# A nanobody against polyhydroxyalkanoic acid synthase

The target is polyhydroxyalkanoic acid synthase from Thermodesulfatator, or possibly one domain of it.

Target sequence: MADLKIKRVHTQDPEKLKEIFETNFGPKAQKYGVKVKWEGLKAKLDGPVKGELRIEPEQIILEAKLSWTAKLFKGKIEEEINKTLDEILA

Starting binder, a 118-residue nanobody: QVKLEESGGGLVQAGGSLRLSCAASGSISSITLIGWFRQAPGKEREFVADIVKNGGVTYYADSVKGRFTIYRDNYKNTVYLQMNSLKPEDTAVYYCNAEDMERDEDYWGQGTQVTVSS

Predicted starting complex, target first:
């Protein structure tokens, strides 16, 4: 069951969007001890946040489980992610 | 299975220090993070600190930040909690916790009592 589920609409080229995600989310993920592995347009997340981010033709879907610690900061994590997505998808 | 063994608790005067140890054994290769929780009588169990396997990233509850330090000895599979400037409100049973995000499991130790006298 996902603790965190974020869905956002977009109209960009998925491959171009992937590059933007690698640039903007990669360093933040590493800072929080989350490994990110891209396989095509899917990013697998492993660590205190475990799940995947998928870039579909018209939407972004992030689904993840959170560690006990990450659940304590779920509000801040979700806010940071949405802020970054607002910037990317603007 | 994973077994966690806590040690290092005891009685100490306010302002003193203690170091807790949590030794992990068993199927520990997929453990994502190890940390400490505490529970005072009549209160809910609360987060104290943890350390993430990847990169050694640490997190602390606000109430212990600057006074407690969590660190890991990878060779011995042991996580330590150095507790300085102890206060009576730090009195609790301290539990080691390990989370395996791959298997969606978590493990708890038996707890070690920390008592801080004024």
């Amino acid at each position: 069951m996902a603790d965190l589920k974020i869905k956002r609409v977009h109209t960009q080229d998925p491959e171009k969007l992937k590059e933007i995600f690698e640039t903007n989310f990669g360093p933040k993920a590493q800072k929080y001890g989350v490994k990110v592995k891209w396989e095509g347009l899917k990013a697998k997340l492993d660590g205190p946040v475990k799940g995947e981010l998928r870039i579909e033709p018209e939407q972004i879907i992030l689904e993840a489980k959170l560690s006990w610690t990450a659940k304590l900061f779920k509000g801040k994590i979700e806010e940071e992610i949405n802020k970054t997505l607002d910037e990317i998808l603007a | 299975q994973v077994k966690l063994e806590e040690s290092g608790g005891g009685l100490v005067q306010a302002g003193g220090s203690l170091r807790l140890s949590c030794a992990a054994s068993g199927s520990i290769s997929s453990i994502t993070l190890i940390g400490w929780f505490r529970q005072a009588p009549g209160k809910e169990r609360e987060f104290v600190a943890d350390i993430v396997k990847n990169g050694g990233v640490t997190y602390y509850a606000d109430s212990v930040k600057g006074r407690f330090t969590i660190y890991r000895d990878n060779y011995k599979n042991t996580v330590y909690l150095q507790m300085n400037s102890l206060k009576p409100e730090d009195t609790a049973v301290y539990y080691c916790n390990a989370e395996d995000m791959e298997r969606d499991e978590d493990y708890w130790g038996q707890g070690t009592q920390v008592t801080v006298s004024s």

The site on the target includes helical residues Y32, W68, T69 and L72, loops around G33 and P48, and the lysines K35, K50 and K65. Numbering runs sequentially along each chain and follows no antibody scheme. Nothing here is measured: all structures and effects on binding are predicted by a model. Each mutant is made from the best design so far, called the incumbent, and compared with it.

## CDR2, CDR3 and the target's W68

How would binding to the target shift if the binder took on V52H and E99L?

Prediction: It would likely weaken. In the starting design, binder V52 rests on target P48, while binder E99 lies against target S67 and W68 and hydrogen-bonds to the W68 backbone. A leucine side chain cannot make that bond, and histidine is larger and more polar than valine. The mutant cannot be placed reliably, and either replacement could be responsible.

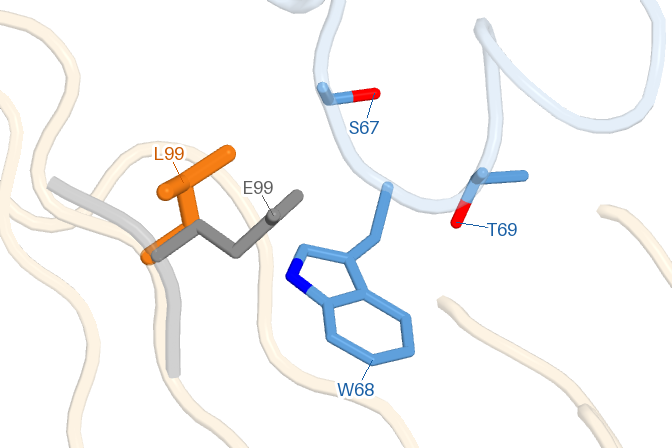
E99L is laid onto the earlier pose near target S67, W68 and T69, with the old side chain gray, the new one orange and target residues blue. Throughout, dashed lines are the polar contacts of just the one model drawn; the text follows the consensus of the predictions, so the two can differ.

Does G55W turn this nanobody into a better or a worse binder?

Prediction: A worse binder, as modelled, so the starting design stays. Binder G55, in CDR2, has no lasting contact with the target. Tryptophan adds bulk and restricts the backbone, but without a dependable pose for the mutant, contacts cannot explain the loss.

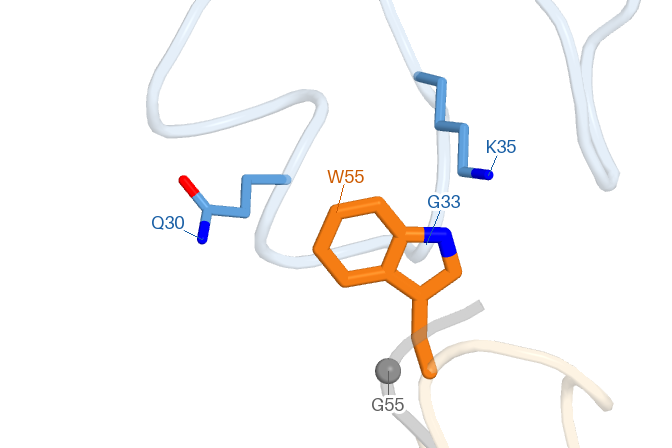
G55W is laid onto the earlier pose near target Q30, G33 and K35.

Does D106M push the binder's affinity up or down?

Prediction: Up, by computation, and this mutant becomes the incumbent. Binder D106, in CDR3, only grazes target W68, whereas methionine packs against it. A flexible, nonpolar side chain plausibly suits the indole ring better than a short, charged one that prefers water.

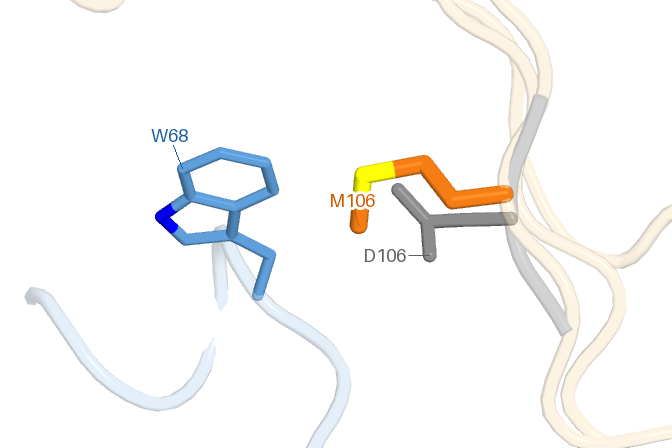
D106M is shown beside target W68.

Could V52W cost the binder some of its grip on the target?

Prediction: Yes, the modelled grip loosens greatly. In the incumbent, binder V52 sits against target G33 and P48, touching two loops at once. No reliable pose emerges with tryptophan, whose double ring is probably too large for the space valine fills.

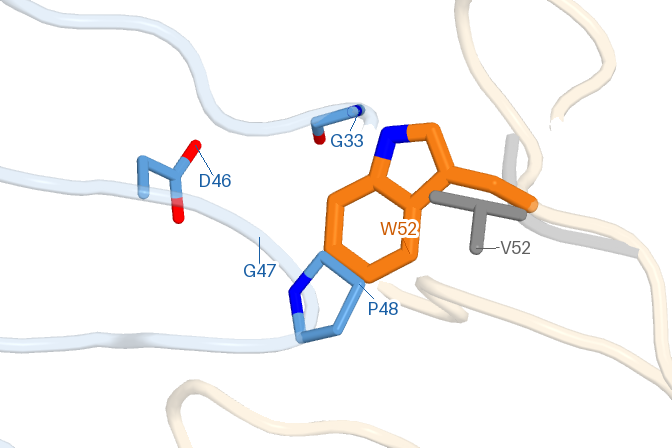
V52W is laid onto the earlier pose near target G33, D46, G47 and P48.

How would binding shift with V57T and M106D together?

Prediction: It would likely weaken sharply. Binder V57, in CDR2, lies against target Y32 and G33, and threonine puts a hydroxyl in place of one of its methyl groups. M106D removes the methionine that meets target W68. The mutant's placement is uncertain; undoing the earlier gain probably hurts, but the share due to threonine is unknown.

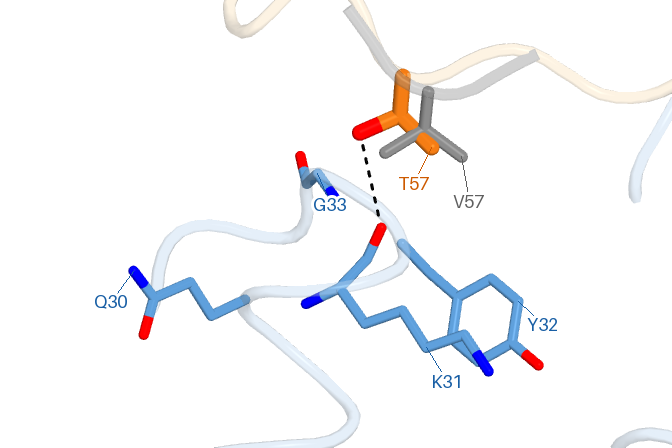
V57T is shown with target Q30, K31, Y32 and G33.

Would M106W make a better or a worse binder?

Prediction: A worse one is expected. Binder M106 leans on target W68, and the tryptophan mutant has no trustworthy pose. Since both aspartate and tryptophan fare worse than methionine, this position seems to favor a nonpolar side chain that is slim and adaptable.

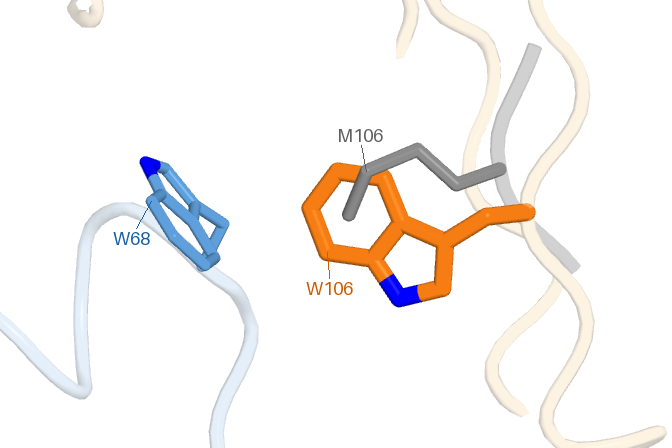
M106W is shown beside target W68.

## CDR2, CDR3 and the target's K65 to T69 stretch

Which way does M101F push affinity, up or down?

Prediction: Far down, in the model. Binder M101, in CDR3, touches target K50, K65, L66 and S67. Methionine can bend along the hydrocarbon stems of lysines, and a rigid phenyl ring may not fit the same path, although there is no secure pose to confirm this.

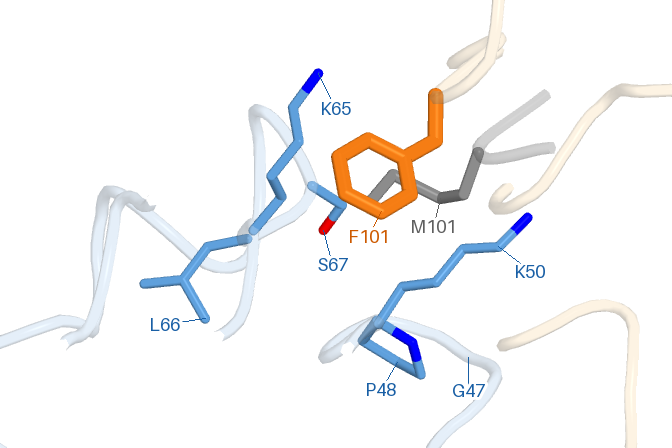
M101F is shown with target G47, P48, K50, K65, L66 and S67.

Could D50Q cost the binder some of its hold?

Prediction: Yes, the computed hold loosens. Binder D50, in CDR2, packs against target T69 and hydrogen-bonds to it. Glutamine does both too, and binder L33 even gains contact with target S67. The contacts therefore do not explain the preference for the shorter, charged aspartate.

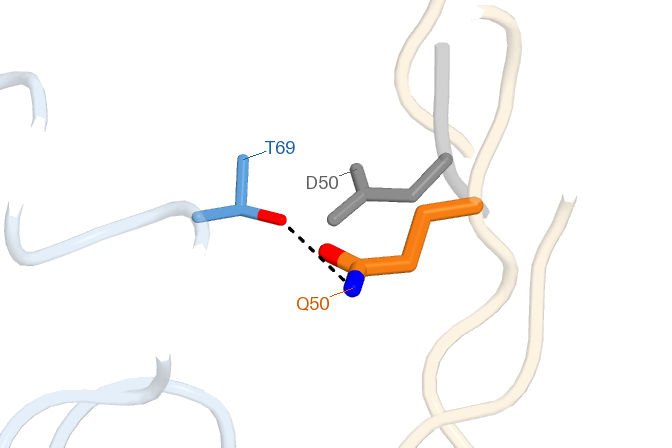
D50Q is shown beside target T69.

How would binding change if the binder took on V52Y?

Prediction: It would probably weaken greatly. Tyrosine replaces the compact valine lodged against target G33 and P48, and the mutant finds no convincing pose. Together with the tryptophan result, this suggests that binder position 52 lacks room for a large ring.

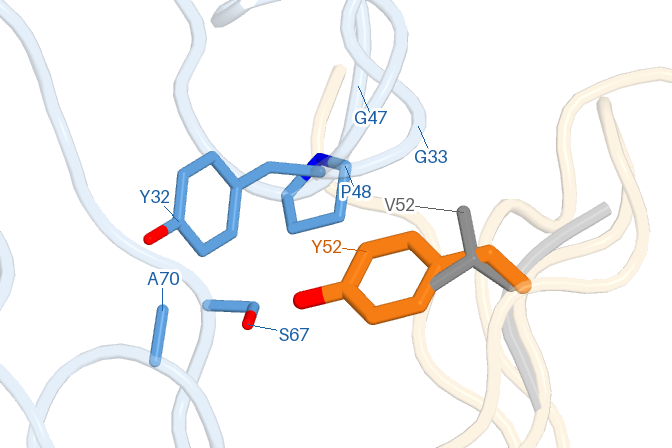
V52Y is laid onto the earlier pose near target Y32, G33, G47, P48, S67 and A70.

Is the binder better or worse with V57P?

Prediction: Much worse, as computed. Binder V57 rests on target Y32 and G33, while the proline mutant cannot be positioned with confidence. Proline is nonpolar too, but it constrains the backbone and lacks an amide hydrogen, so it may distort this part of CDR2.

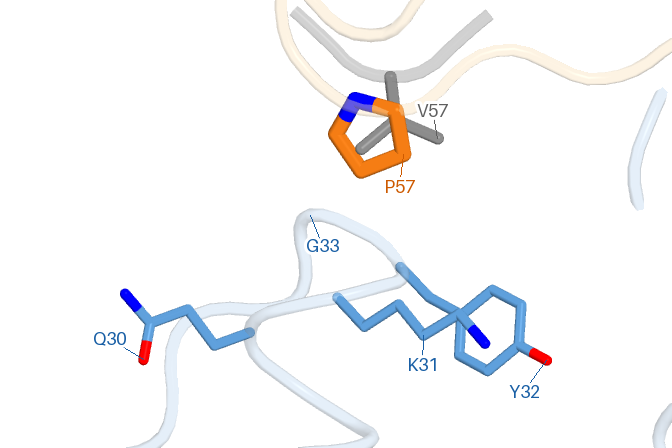
V57P is shown with target Q30, K31, Y32 and G33.

Does D104V move affinity up or down?

Prediction: Modelled affinity falls steeply. Binder D104, in CDR3, forms a salt bridge with target K65, which uncharged valine cannot do. The mutant's pose is unresolved, but losing that charge pair is a likely cause.

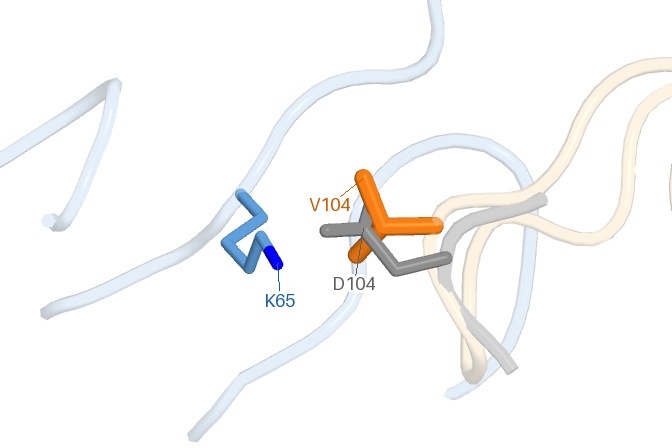
D104V is laid onto the earlier pose beside target K65.

## The tip of CDR2

Could G55W cost the binder some grip, now that the incumbent carries D106M?

Prediction: No, the modelled grip tightens greatly, and this mutant becomes the incumbent. Where glycine makes no lasting contact, binder W55 spreads across target Q30, G33, V34 and K35. Neighboring binder N54 also gains a hydrogen bond to the backbone of target D46. The broad ring plausibly covers surface that glycine leaves bare.

The same replacement scores worse in the starting design, which differs only at position 106. Perhaps M106 steadies the complex enough for W55 to settle, though the contacts do not establish this. An outcome in one background need not hold in another.

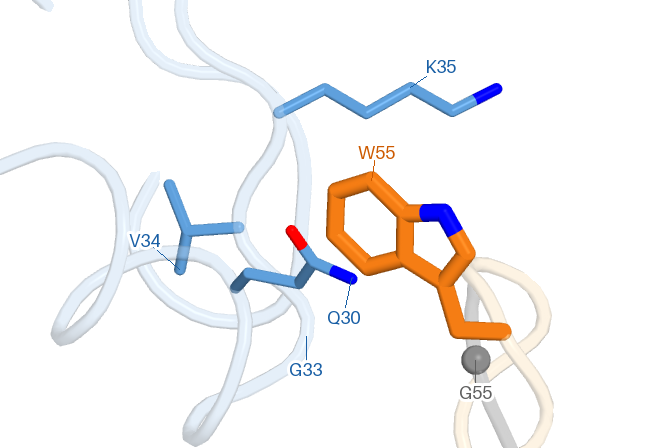
G55W is shown with target Q30, G33, V34 and K35.

How would binding shift with K53R?

Prediction: It would likely weaken a great deal. Neither lysine nor arginine at binder position 53 steadily touches the target. However, binder N54 loses its packing against target G33 and K35 and its hydrogen bond to the G33 backbone, while binder M101 gains contact with target P48. Although it keeps the charge, arginine appears to disturb its neighbor in the loop.

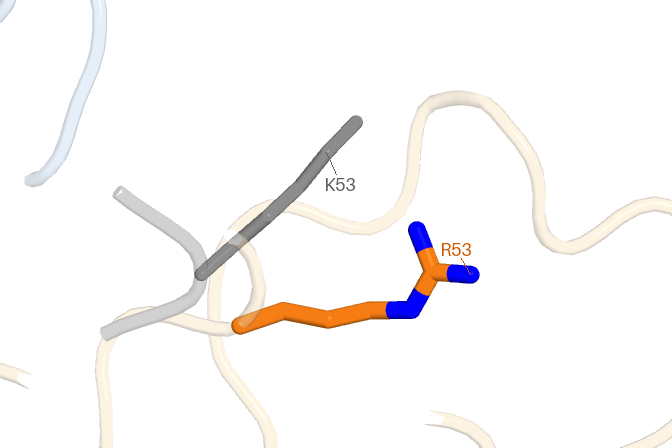
K53R is shown with no target residue near enough to be drawn.

## Across the three CDRs

Do T32L and M101Q together make a better or a worse binder?

Prediction: A far worse one is expected. Binder T32, in CDR1, touches target G47, and binder M101 lies along target K50, K65, L66 and S67. Leucine may crowd the first contact, and glutamine's polar amide may suit the second poorly. The mutant has no dependable pose, and the two effects cannot be separated.

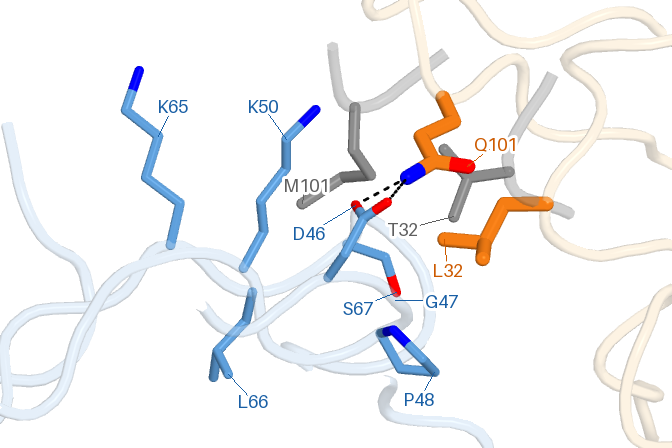
M101Q and T32L are shown with target D46, G47, P48, K50, K65, L66 and S67.

Do L33S and E102D push affinity up or down?

Prediction: Up, in the model, and both pass into the new incumbent. Binder L33 only brushes target S67 and T69, and serine makes no lasting contact. Binder D102, like the glutamate before it, forms a salt bridge with target K50 while lying near the like charge of target D46. Trimming a little-used leucine or shortening the acid might help, but the contacts do not explain the gain, and neither replacement is tested alone.

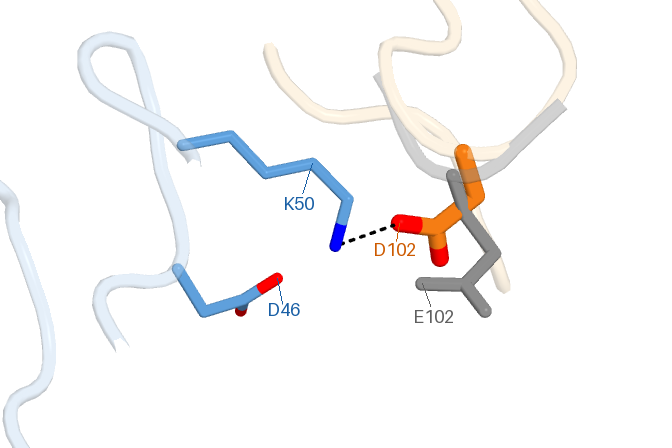
E102D is shown with target D46 and K50.

Could W55M cost the binder some of its grip?

Prediction: Yes, the computed grip loosens. Methionine keeps tryptophan's contacts with target Q30 and G33 but loses those with V34 and K35. Elsewhere, binder M101 gains contact with target P48, and binder W108 leaves target W68. In this background, a narrow chain seems unable to cover the patch as a broad ring does.

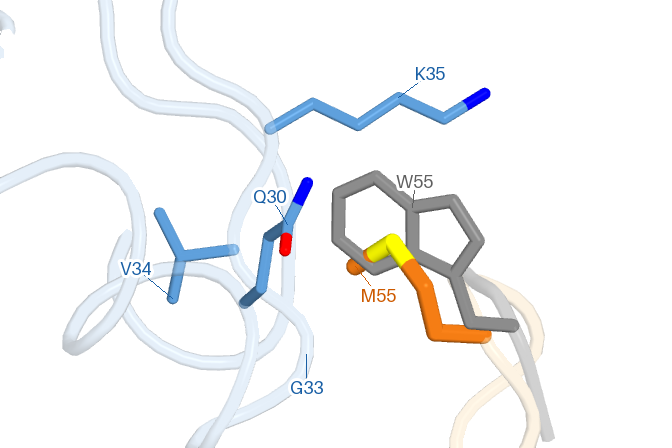
W55M is shown with target Q30, G33, V34 and K35.

How would binding to the target shift if the binder took on E99G?

Prediction: It would probably weaken severely. Binder E99 packs against target S67 and hydrogen-bonds to the backbone of target W68. With glycine the binder adopts a different pose, in which that residue merely skims target T69 and L72. The glutamate may thus help set the orientation of the whole nanobody.

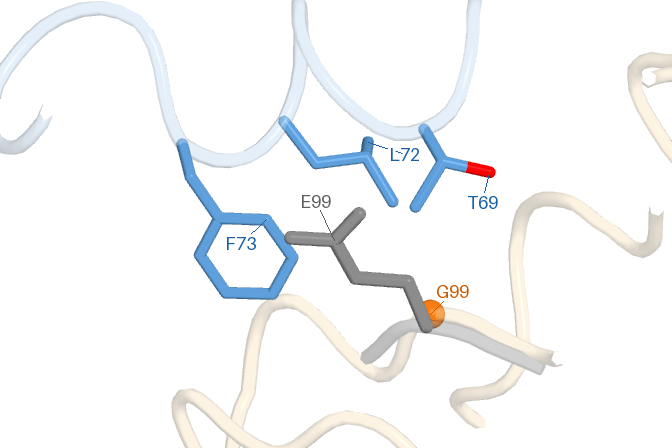
E99G is shown near target T69, L72 and F73, with the old binder laid onto the new pose.

## The whole interface

The best design carries L33S, G55W, E102D and D106M. It is predicted to bind far better than the starting design, and its interface is modelled with confidence.

Final sequence: QVKLEESGGGLVQAGGSLRLSCAASGSISSITSIGWFRQAPGKEREFVADIVKNWGVTYYADSVKGRFTIYRDNYKNTVYLQMNSLKPEDTAVYYCNAEDMDRDEMYWGQGTQVTVSS

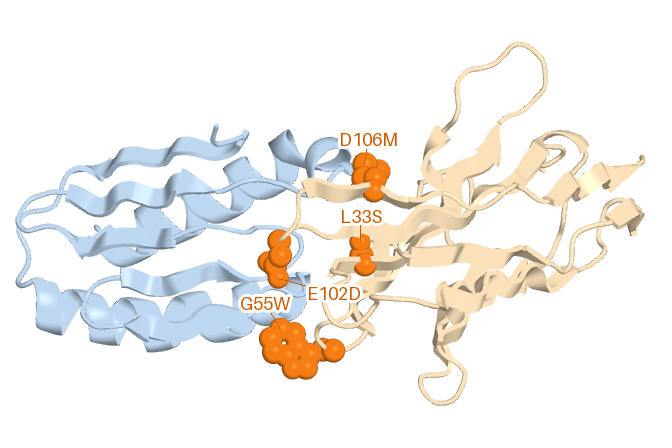
The final complex shows the target in pale blue and the binder in pale orange, with side chains that differ from the start as orange spheres.

The predictions favor nonpolar packing around target W68, supplied by binder F37, W108 and M106, with methionine preferred to aspartate or tryptophan at 106. Binder F47 and Y59, neither of them varied, extend the packing over target T69 and F73. Along target Q30 to K35, the favored binder residues are compact V52 and V57, the hydrogen-bonding N54 and, with M106 present, a broad tryptophan at 55.

Target K50 and K65 are met by the binder's acidic D102 and D104, with flexible M101 touching both lysines. The predictions also favor keeping binder D50 and E99, which hydrogen-bond to target T69 and the W68 backbone, respectively.

In the binder, the predictions argue against large rings at 52 or 101, proline at 57, loss of the acids at 50, 99 or 104, and arginine at 53, even though that position makes no steady contact of its own.